# Substitutions in a nanobody against a Parabacteroides CRISPR-associated protein

The target, a CRISPR-associated protein from Parabacteroides: MFINLSNHPSTNWSEKQLADARQYGDIVEYPFPDIPATEGEGYVASLSMEYAHEIIERYDPSEDVVHIMGEMCFSFALVRLLRKSGFVCVASTSERIVKEDRPGHKEVFFNFIRFRQYGFL

The starting nanobody, numbered sequentially along its chain: EVQLLESGGGEVQPGGSLRLSCAASGFTDDNPFMHWYRQAPGKQREWVSTILEFDTTLYAESVKGRFTISRDNAKNTLYLQMSSLRAEDTAVYYCARAISGPEVYYVWGQGTLVTVKP

Folding the sequences together gives this model.
Amino acid sequence: MFINLSNHPSTNWSEKQLADARQYGDIVEYPFPDIPATEGEGYVASLSMEYAHEIIERYDPSEDVVHIMGEMCFSFALVRLLRKSGFVCVASTSERIVKEDRPGHKEVFFNFIRFRQYGFL
Amino acid sequence: EVQLLESGGGEVQPGGSLRLSCAASGFTDDNPFMHWYRQAPGKQREWVSTILEFDTTLYAESVKGRFTISRDNAKNTLYLQMSSLRAEDTAVYYCARAISGPEVYYVWGQGTLVTVKP
């Protein structure tokens, strides 16, 4: 399976993004949690452990891939836990496209390019 | 070369106990996470238990309160203490460990058979 742990539901993805995700497996929605700006490190650690436990229990690291995009501190903690458990974790990359539809008027678009694994060095 | 080698499987009566071992060798990275999985005949492989950093433990709901994961770092050995065994616990048990680096990959043992007689 391709587990979409983000606030960007796959119903809004381009055909390219859907096709690329389906090379990993069937797409499953797994909503990204709200991380209140007022909460500290203990909250993030506890919540990331809760999410990691549920994913480890429900999914198979040898077959399933986790797409993670959202609040940076939670994402970092969760990716660390999941990678140590053997999951492939990816994020989406995009290009910023600036289009001038009339003089002095610009629109900014983001075009999906690829999935990139976390922990690439 | 990296290896995981399970042992301690066998036949047992319902309500009985077994202790599985997994000897790890050849690992040069520092990933403390180790796992137990099981696969019953004709079924998908299922997660059983994980031991994390600082010996934090996680269990599948189906085994919680009956199974205990532990390790001996001096011997590079992972254990699964199984108690109150049931017929549905019959499976081949595998230990597993990820190697952490730029890419992640999973190392599996060969497995050890546990049979709980009906």
């Amino acid at each position: 399976m391709f587990i979409n742990l983000s606030n960007h539901p796959s119903t809004n993805w381009s055909e390219k993004q859907l096709a690329d995700a389906r090379q990993y497996g069937d797409i499953v929605e797994y909503p990204f949690p709200d991380i209140p700006a007022t909460e500290g490190e203990g909250y993030v650690a506890s919540l990331s452990m809760e999410y990691a436990h549920e994913i480890i229990e429900r999914y198979d690291p040898s077959e399933d891939v986790v797409h993670i995009m959202g609040e940076m501190c939670f994402s970092f903690a969760l990716v660390r836990l999941l990678r140590k458990s053997g999951f492939v974790c990816v994020a989406s990359t995009s290009e910023r496209i600036v289009k001038e539809d009339r003089p002095g008027h610009k629109e900014v678009f983001f075009n999906f390019i690829r999935f990139r694994q976390y922990g690439f060095l | 070369e990296v290896q995981l080698l399970e042992s301690g499987g066998g036949e047992v009566q319902p309500g009985g106990s077994l202790r599985l071992s997994c000897a790890a060798s050849g690992f040069t990275d520092d990933n403390p996470f180790m796992h137990w999985y099981r696969q019953a005949p004709g079924k998908q492989r299922e997660w059983v238990s994980t031991i994390l950093e600082f010996d934090t433990t996680l269990y599948a709901e189906s085994v919680k309160g009956r199974f205990t994961i532990s390790r001996d770092n001096a011997k590079n050995t992972l254990y699964l203490q199984m108690s109150s065994l049931r017929a549905e616990d019959t499976a081949v048990y595998y230990c597993a460990r990820a190697i952490s680096g730029p890419e992640v990959y999973y190392v599996w043992g060969q497995g050890t058979l546990v049979t709980v007689k009906p």

All structures and effects on binding here are computed predictions, not measurements.

## P32W + E53S + Y106L

In the starting nanobody, our first parent sequence, Pro32 grazes target Lys84, and Glu53 forms salt bridges with target Arg80 and Lys84. Binder Tyr106 rests on target Pro61 and Gly86 and hydrogen-bonds to the backbone of Ser85.

With these three substitutions, predicted binding worsens. The variant cannot be placed reliably on the target. Losing the salt bridges is one plausible cause.

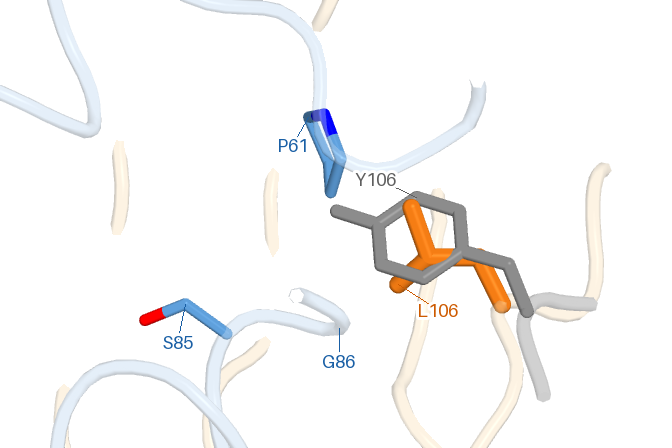
Y106L overlaid on the parent's pose, with the old side chain gray, the new one orange, and target Pro61, Ser85 and Gly86 blue. In every panel, a dashed line is a polar contact in that particular model; a bond that most other predictions lack is treated as absent in the text.

## F33N + H35L + A98E

Binder Phe33 lies against target Leu81 and Lys84, and His35 against target Ser85, while Ala98 skims target residues 83–86.

Modelled binding is diminished by this combination, and the pose is uncertain. Removing an aromatic ring or crowding position 98 could each be responsible.

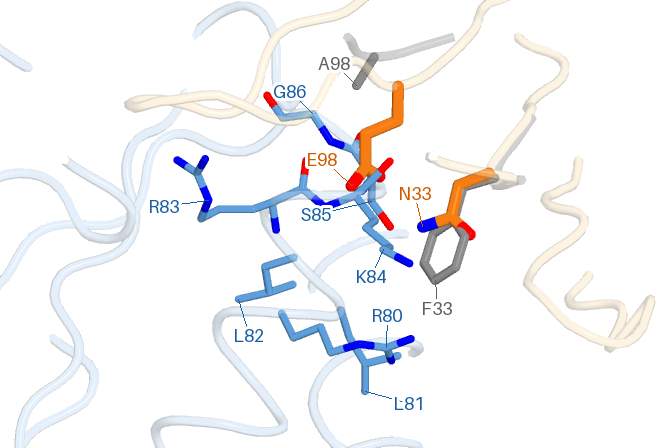
F33N and A98E on the parent's pose, beside target Arg80 through Gly86.

## T56I + Y106L

Binder Thr56 only brushes target Met49. Tyr106 has its contacts with target Pro61, Ser85 and Gly86.

Binding after T56I + Y106L is predicted to be stronger, and this variant becomes the parent sequence. Ile56 makes no consistent contact, and Leu106 keeps the packing but loses the hydrogen bond, so the contacts do not explain the gain. They do suggest that the hydrogen bond is dispensable and that the first variant suffers from its other substitutions.

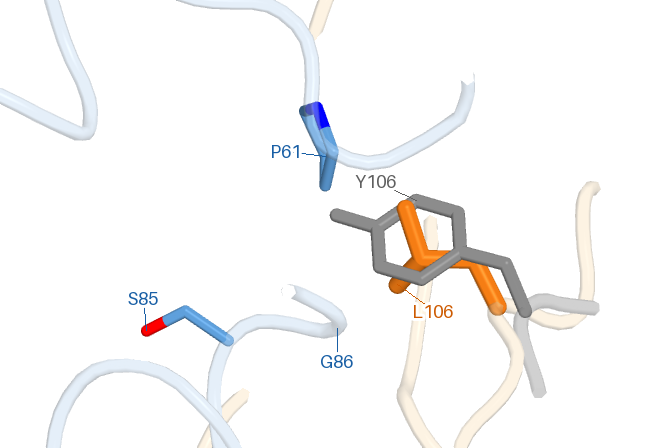
Y106L beside target Pro61, Ser85 and Gly86.

## L58S + G101Q

Binder Leu58 leans on target His53. In CDR3, the backbone of Gly101 hydrogen-bonds to target Arg83 and Phe120.

The computed outcome for engagement of the target is a large loss, with no dependable pose. Serine offers less nonpolar surface, and glutamine may disturb a loop shape that relies on glycine's flexibility.

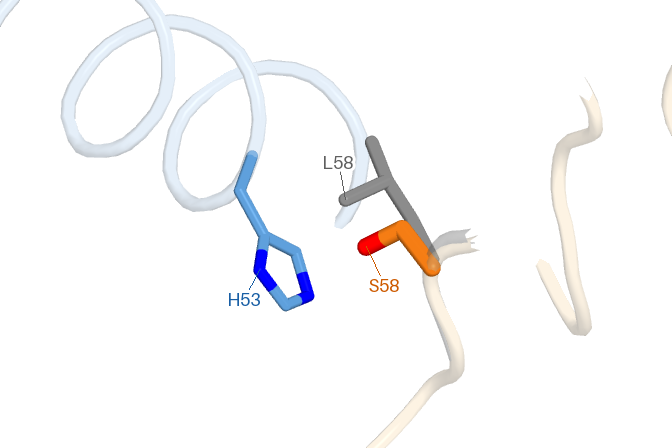
L58S on the parent's pose, beside target His53.

## A98Y

Binder Ala98 makes glancing contact with target residues 83–86, where a helix ends.

The A98Y variant shows far poorer predicted binding and no settled placement. There is probably too little room for a ring against this helix end.

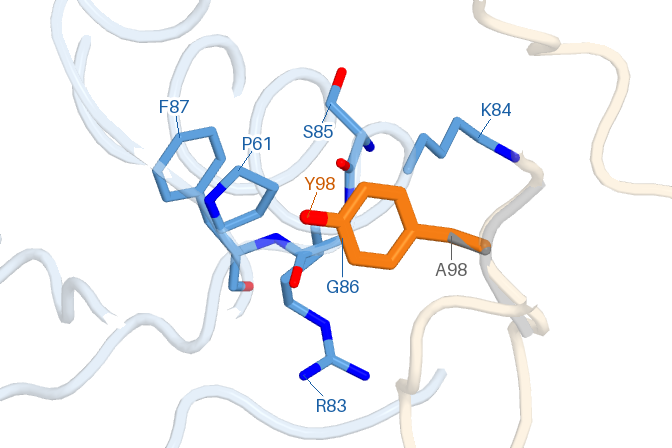
A98Y on the parent's pose, near target Pro61 and Arg83 through Phe87.

## E53Y

In the current parent sequence, Glu53 of CDR2 pairs with target Arg80.

E53Y shifts modelled binding sharply for the worse, leaving the pose unresolved. Neutral tyrosine cannot form the salt bridge, which likely accounts for the loss.

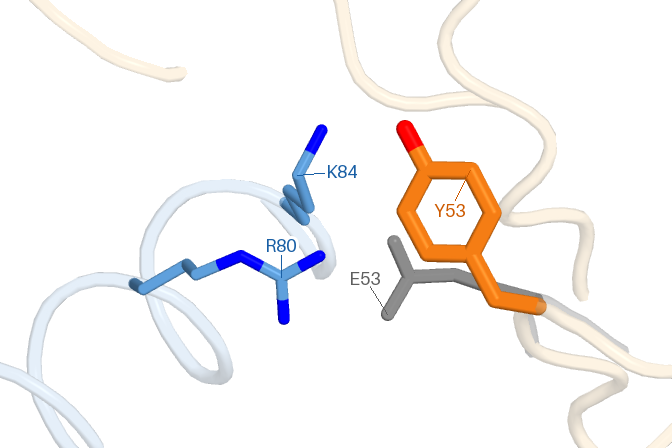
E53Y on the parent's pose, near target Arg80 and Lys84.

## H35D + L58N

Binder His35 and Leu58 sit against the target's helical residues Ser85 and His53, respectively.

With this pair, predicted binding worsens greatly, and no reliable complex emerges. Both replacements are short and polar, so they may pack poorly and be costly to remove from water.

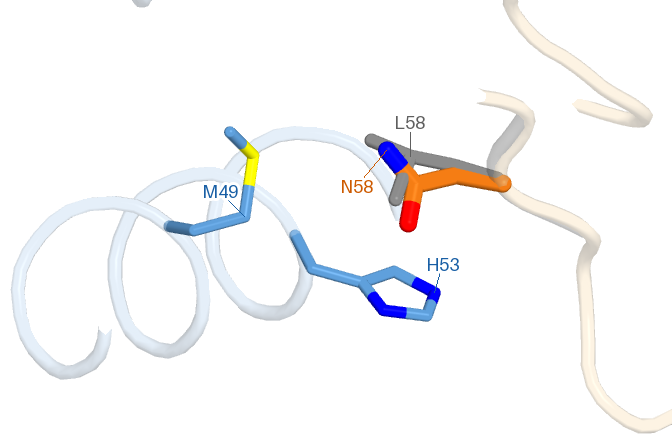
L58N on the parent's pose, near target Met49 and His53.

## L106D

Binder Leu106 covers the target's loop residues Pro61 and Gly86.

Expected binding is greatly diminished by L106D, and its contacts cannot be assigned. Proline and glycine offer no countercharge, so a carboxylate probably suits this patch badly.

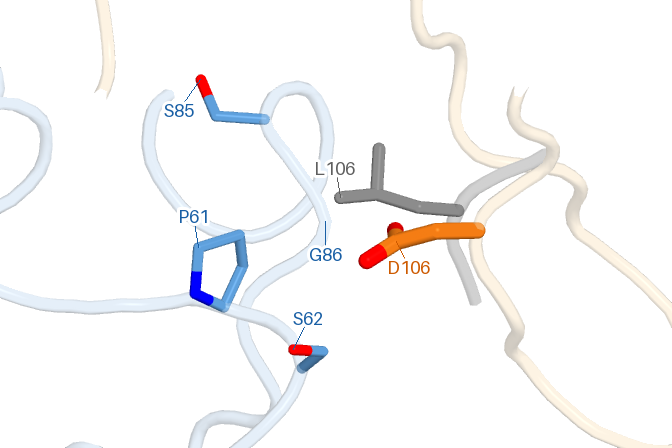
L106D on the parent's pose, near target Pro61, Ser62, Ser85 and Gly86.

## V104I

Binder Val104 nestles against target Arg83, Gly86 and Val88.

Predicted binding after V104I is about the same, so valine stays. Isoleucine touches the same residues, although binder Gly101 loses its backbone bond to target Phe120. The site appears to accept an extra carbon without net benefit.

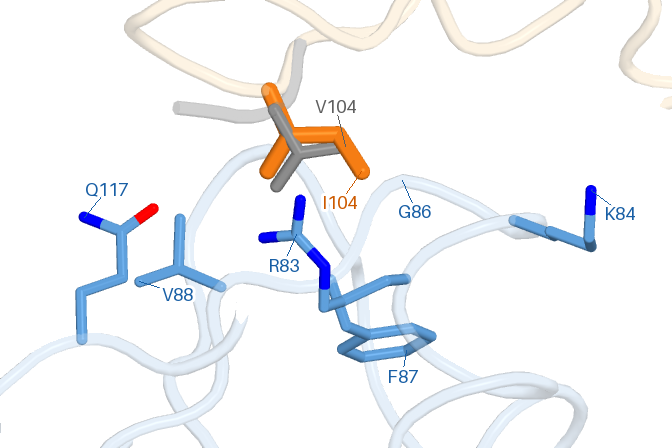
V104I beside target Arg83, Gly86 and Val88.

## Y59F + S100R + G101Q

Binder Tyr59 hydrogen-bonds through its backbone to target His53. Ser100 grazes target Arg83, and Gly101 bonds to target Arg83 and Phe120.

The computed outcome is a large loss of binding, without a trustworthy pose. G101Q is a suspect, being shared with an earlier steep decline, but Arg100 might also be repelled by target Arg83.

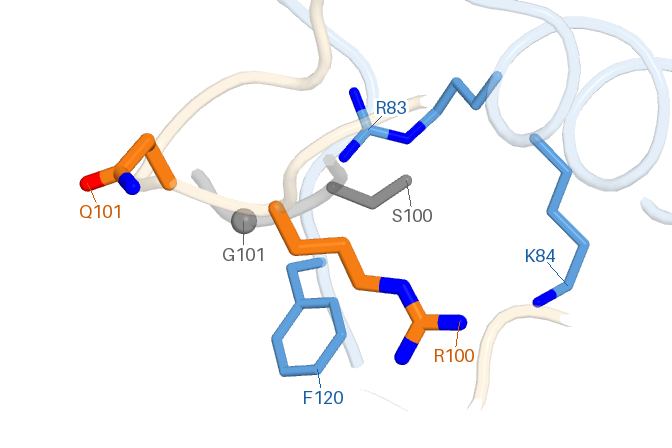
S100R and G101Q on the parent's pose, near target Arg83, Lys84 and Phe120.

## L52R + L106I

Binder Leu52 contacts target Met49, and Leu106 contacts target Pro61 and Gly86.

This variant shows much poorer modelled binding, and its position is uncertain. Arginine may spoil a hydrophobic contact with its charge, while isoleucine, which branches nearer the backbone, may fit differently from leucine.

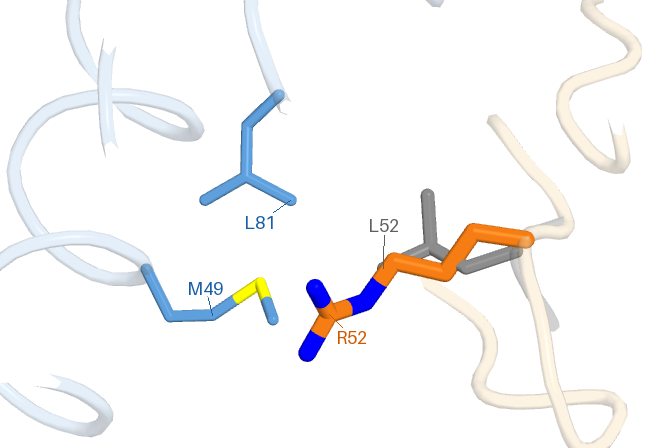
L52R on the parent's pose, near target Met49 and Leu81.

## F33Y

Binder Phe33, in CDR1, lies across target Leu81 and Lys84, about one helical turn apart.

Placed in the parent sequence, F33Y shifts predicted binding very unfavorably, with no clear pose. Only a hydroxyl is added, which suggests a snug site that accommodates a polar group poorly.

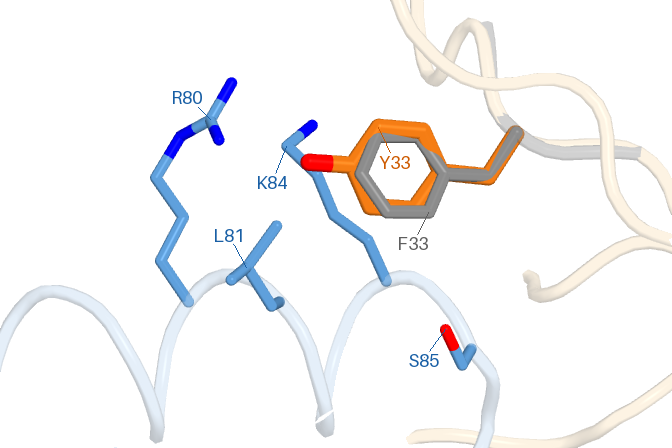
F33Y on the parent's pose, near target Arg80, Leu81, Lys84 and Ser85.

## H35Y + L106W

Binder His35 meets target Ser85, and Leu106 meets the target's neighbouring Gly86 as well as Pro61.

With both enlarged, computed binding worsens greatly. The new contacts are uncertain, but bulkier rings may hold the two surfaces apart.

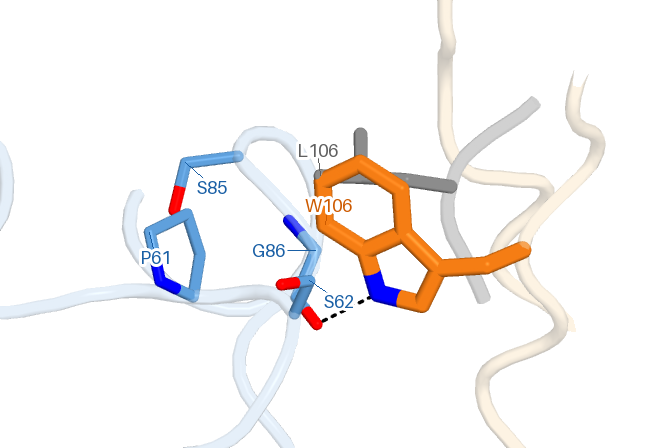
L106W beside target Pro61, Ser62, Ser85 and Gly86.

## A98K + E103D + V104I

In CDR3, Ala98 skims target residues 83–86, Glu103 brushes target Arg83 and Gln117, and Val104 rests on target Arg83, Gly86 and Val88.

Predicted binding is severely diminished, and no firm pose results. Since V104I alone is neutral and tyrosine at 98 is harmful, the long lysine is the likeliest cause, though E103D is not tested separately.

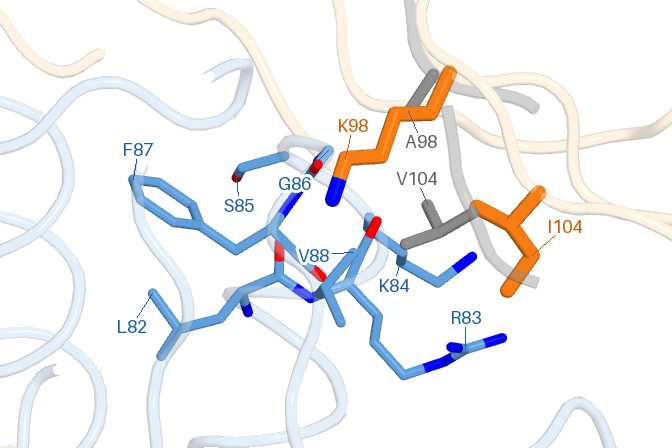
V104I and A98K on the parent's pose, beside target Leu82 through Val88.

## E53Q

Binder Glu53 supplies the negative partner for target Arg80.

Modelled binding after E53Q is far weaker, with an indeterminate pose. Glutamine keeps nearly the same shape but lacks the charge. Together with E53Y, this points to the salt bridge as what matters.

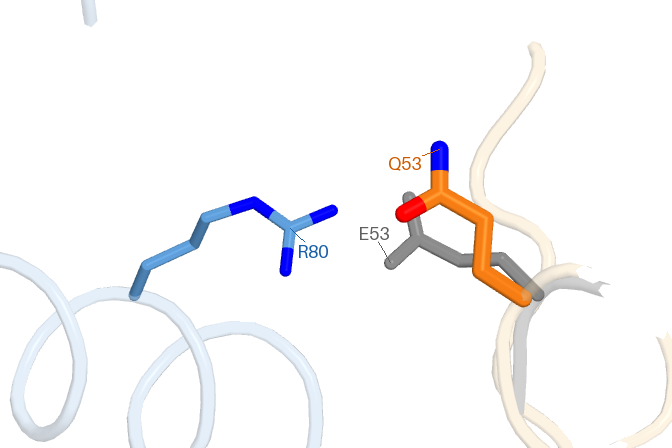
E53Q on the parent's pose, beside target Arg80.

## P32M

Binder Pro32 has only marginal contact with target Lys84.

The predicted outcome for binding is an improvement, and P32M joins the parent sequence. Met32 has no persistent target contact, and binder Tyr37 stops packing against target Pro61, so the contacts leave the gain unexplained. Replacing a rigid proline might let CDR1 settle more comfortably.

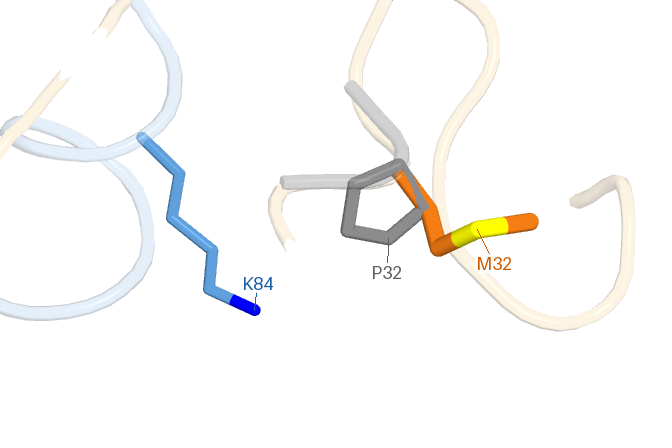
P32M near target Lys84.

## Y59K + S100D + E103Q

The backbone of binder Tyr59 bonds to target His53. Ser100 and Glu103 lightly touch target Arg83, and Glu103 also grazes target Gln117.

This variant shows better predicted binding, and all three substitutions are carried forward. Lys59 keeps the backbone bond, Asp100 presses against target Arg83 and Phe120, and Gln103 hydrogen-bonds to target Gln117. Binder Tyr37 regains target Pro61. Closer CDR3 contacts and an acid beside a basic patch plausibly help, but no substitution can be credited alone.

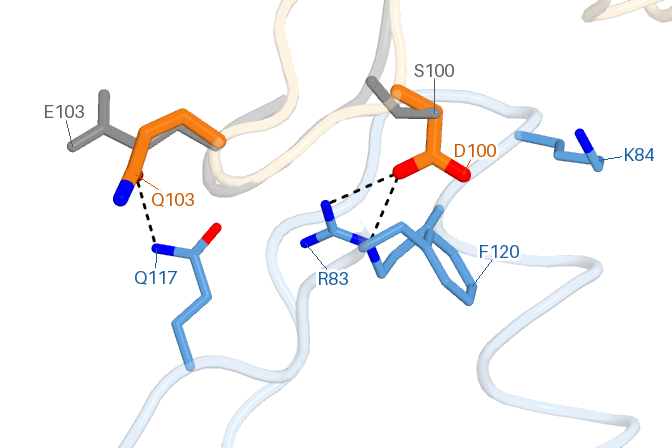
S100D and E103Q near target Arg83, Lys84, Gln117 and Phe120.

## F33S + V104A

Binder Phe33 covers target Leu81 and Lys84, and Val104 covers target Arg83, Gly86 and Val88.

The pair shifts computed binding strongly downward. Ser33 merely brushes target Lys84, and Ala104 no longer reaches target Val88. Binder Asn31 loses its hydrogen bond to the target's Lys84 backbone, and Tyr37 leaves target Pro61. New contacts from binder His35, Ala98 and Leu106 to target Lys84 or Ser85 apparently cannot replace the lost hydrophobic packing.

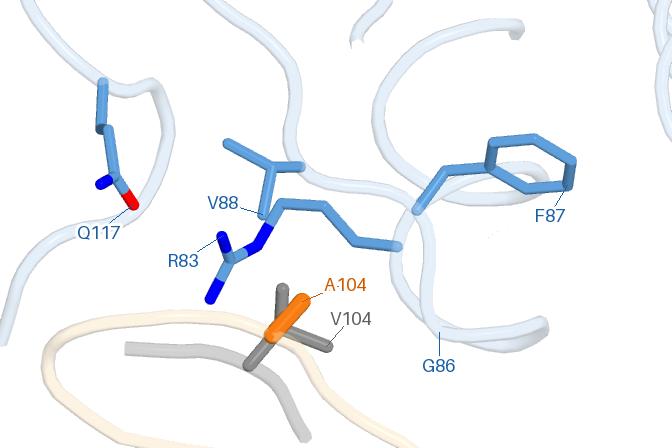
V104A near target Arg83, Gly86 and Val88.

## D100E + P102I + Q103H

Binder Asp100 lies against target Arg83 and Phe120. Pro102 skims those two and target Gln117 and Gly119, while Gln103 bonds to target Gln117.

Predicted binding holds about level, and the parent sequence is kept. Glu100 turns to a salt bridge with target Lys84, Ile102 grazes more of the target's tail, and His103 preserves the hydrogen bond. Binder Gly101 loses its bond to target Phe120, so gains and losses may cancel.

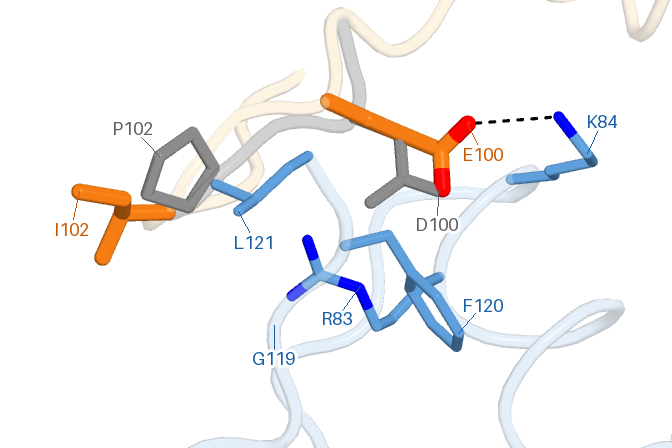
D100E and P102I near target Arg83, Lys84 and Gly119 through Leu121.

## What the target wants from a binder

The best design carries P32M + T56I + Y59K + S100D + E103Q + Y106L and is predicted to bind far better than the start, with a confidently modelled interface.

Its sequence: EVQLLESGGGEVQPGGSLRLSCAASGFTDDNMFMHWYRQAPGKQREWVSTILEFDITLKAESVKGRFTISRDNAKNTLYLQMSSLRAEDTAVYYCARAIDGPQVYLVWGQGTLVTVKP

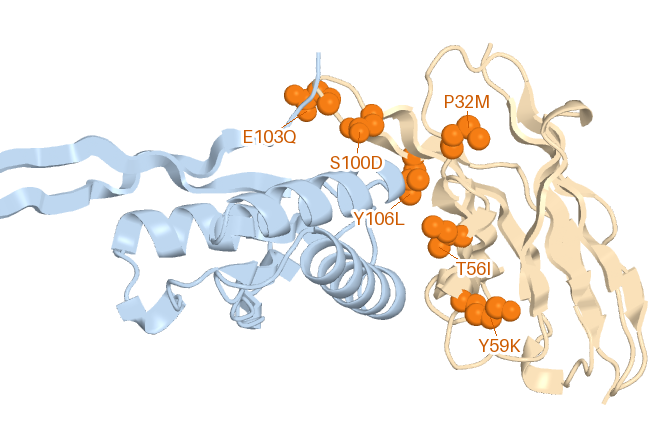
The whole final complex, with the target pale blue, the binder pale orange and side chains that differ from the start as orange spheres.

Around target residues 80–88, the predictions favor a negative charge at binder position 53, phenylalanine at 33, a small residue at 98 and nonpolar leucine at 106. Single substitutions support each preference: avoid neutralizing 53, adding a hydroxyl at 33, enlarging 98 or putting an acid at 106. At 104, valine and isoleucine serve about equally.

With less certainty, because the evidence comes from combined substitutions, they favor keeping binder Leu52 and Leu58 against target Met49 and His53, His35 against target Ser85, and Gly101 beside target Arg83 and Phe120. An acid at 100 and a hydrogen-bond partner for target Gln117 at 103 also appear suitable. Methionine is preferred over proline at binder position 32, even without a steady target contact.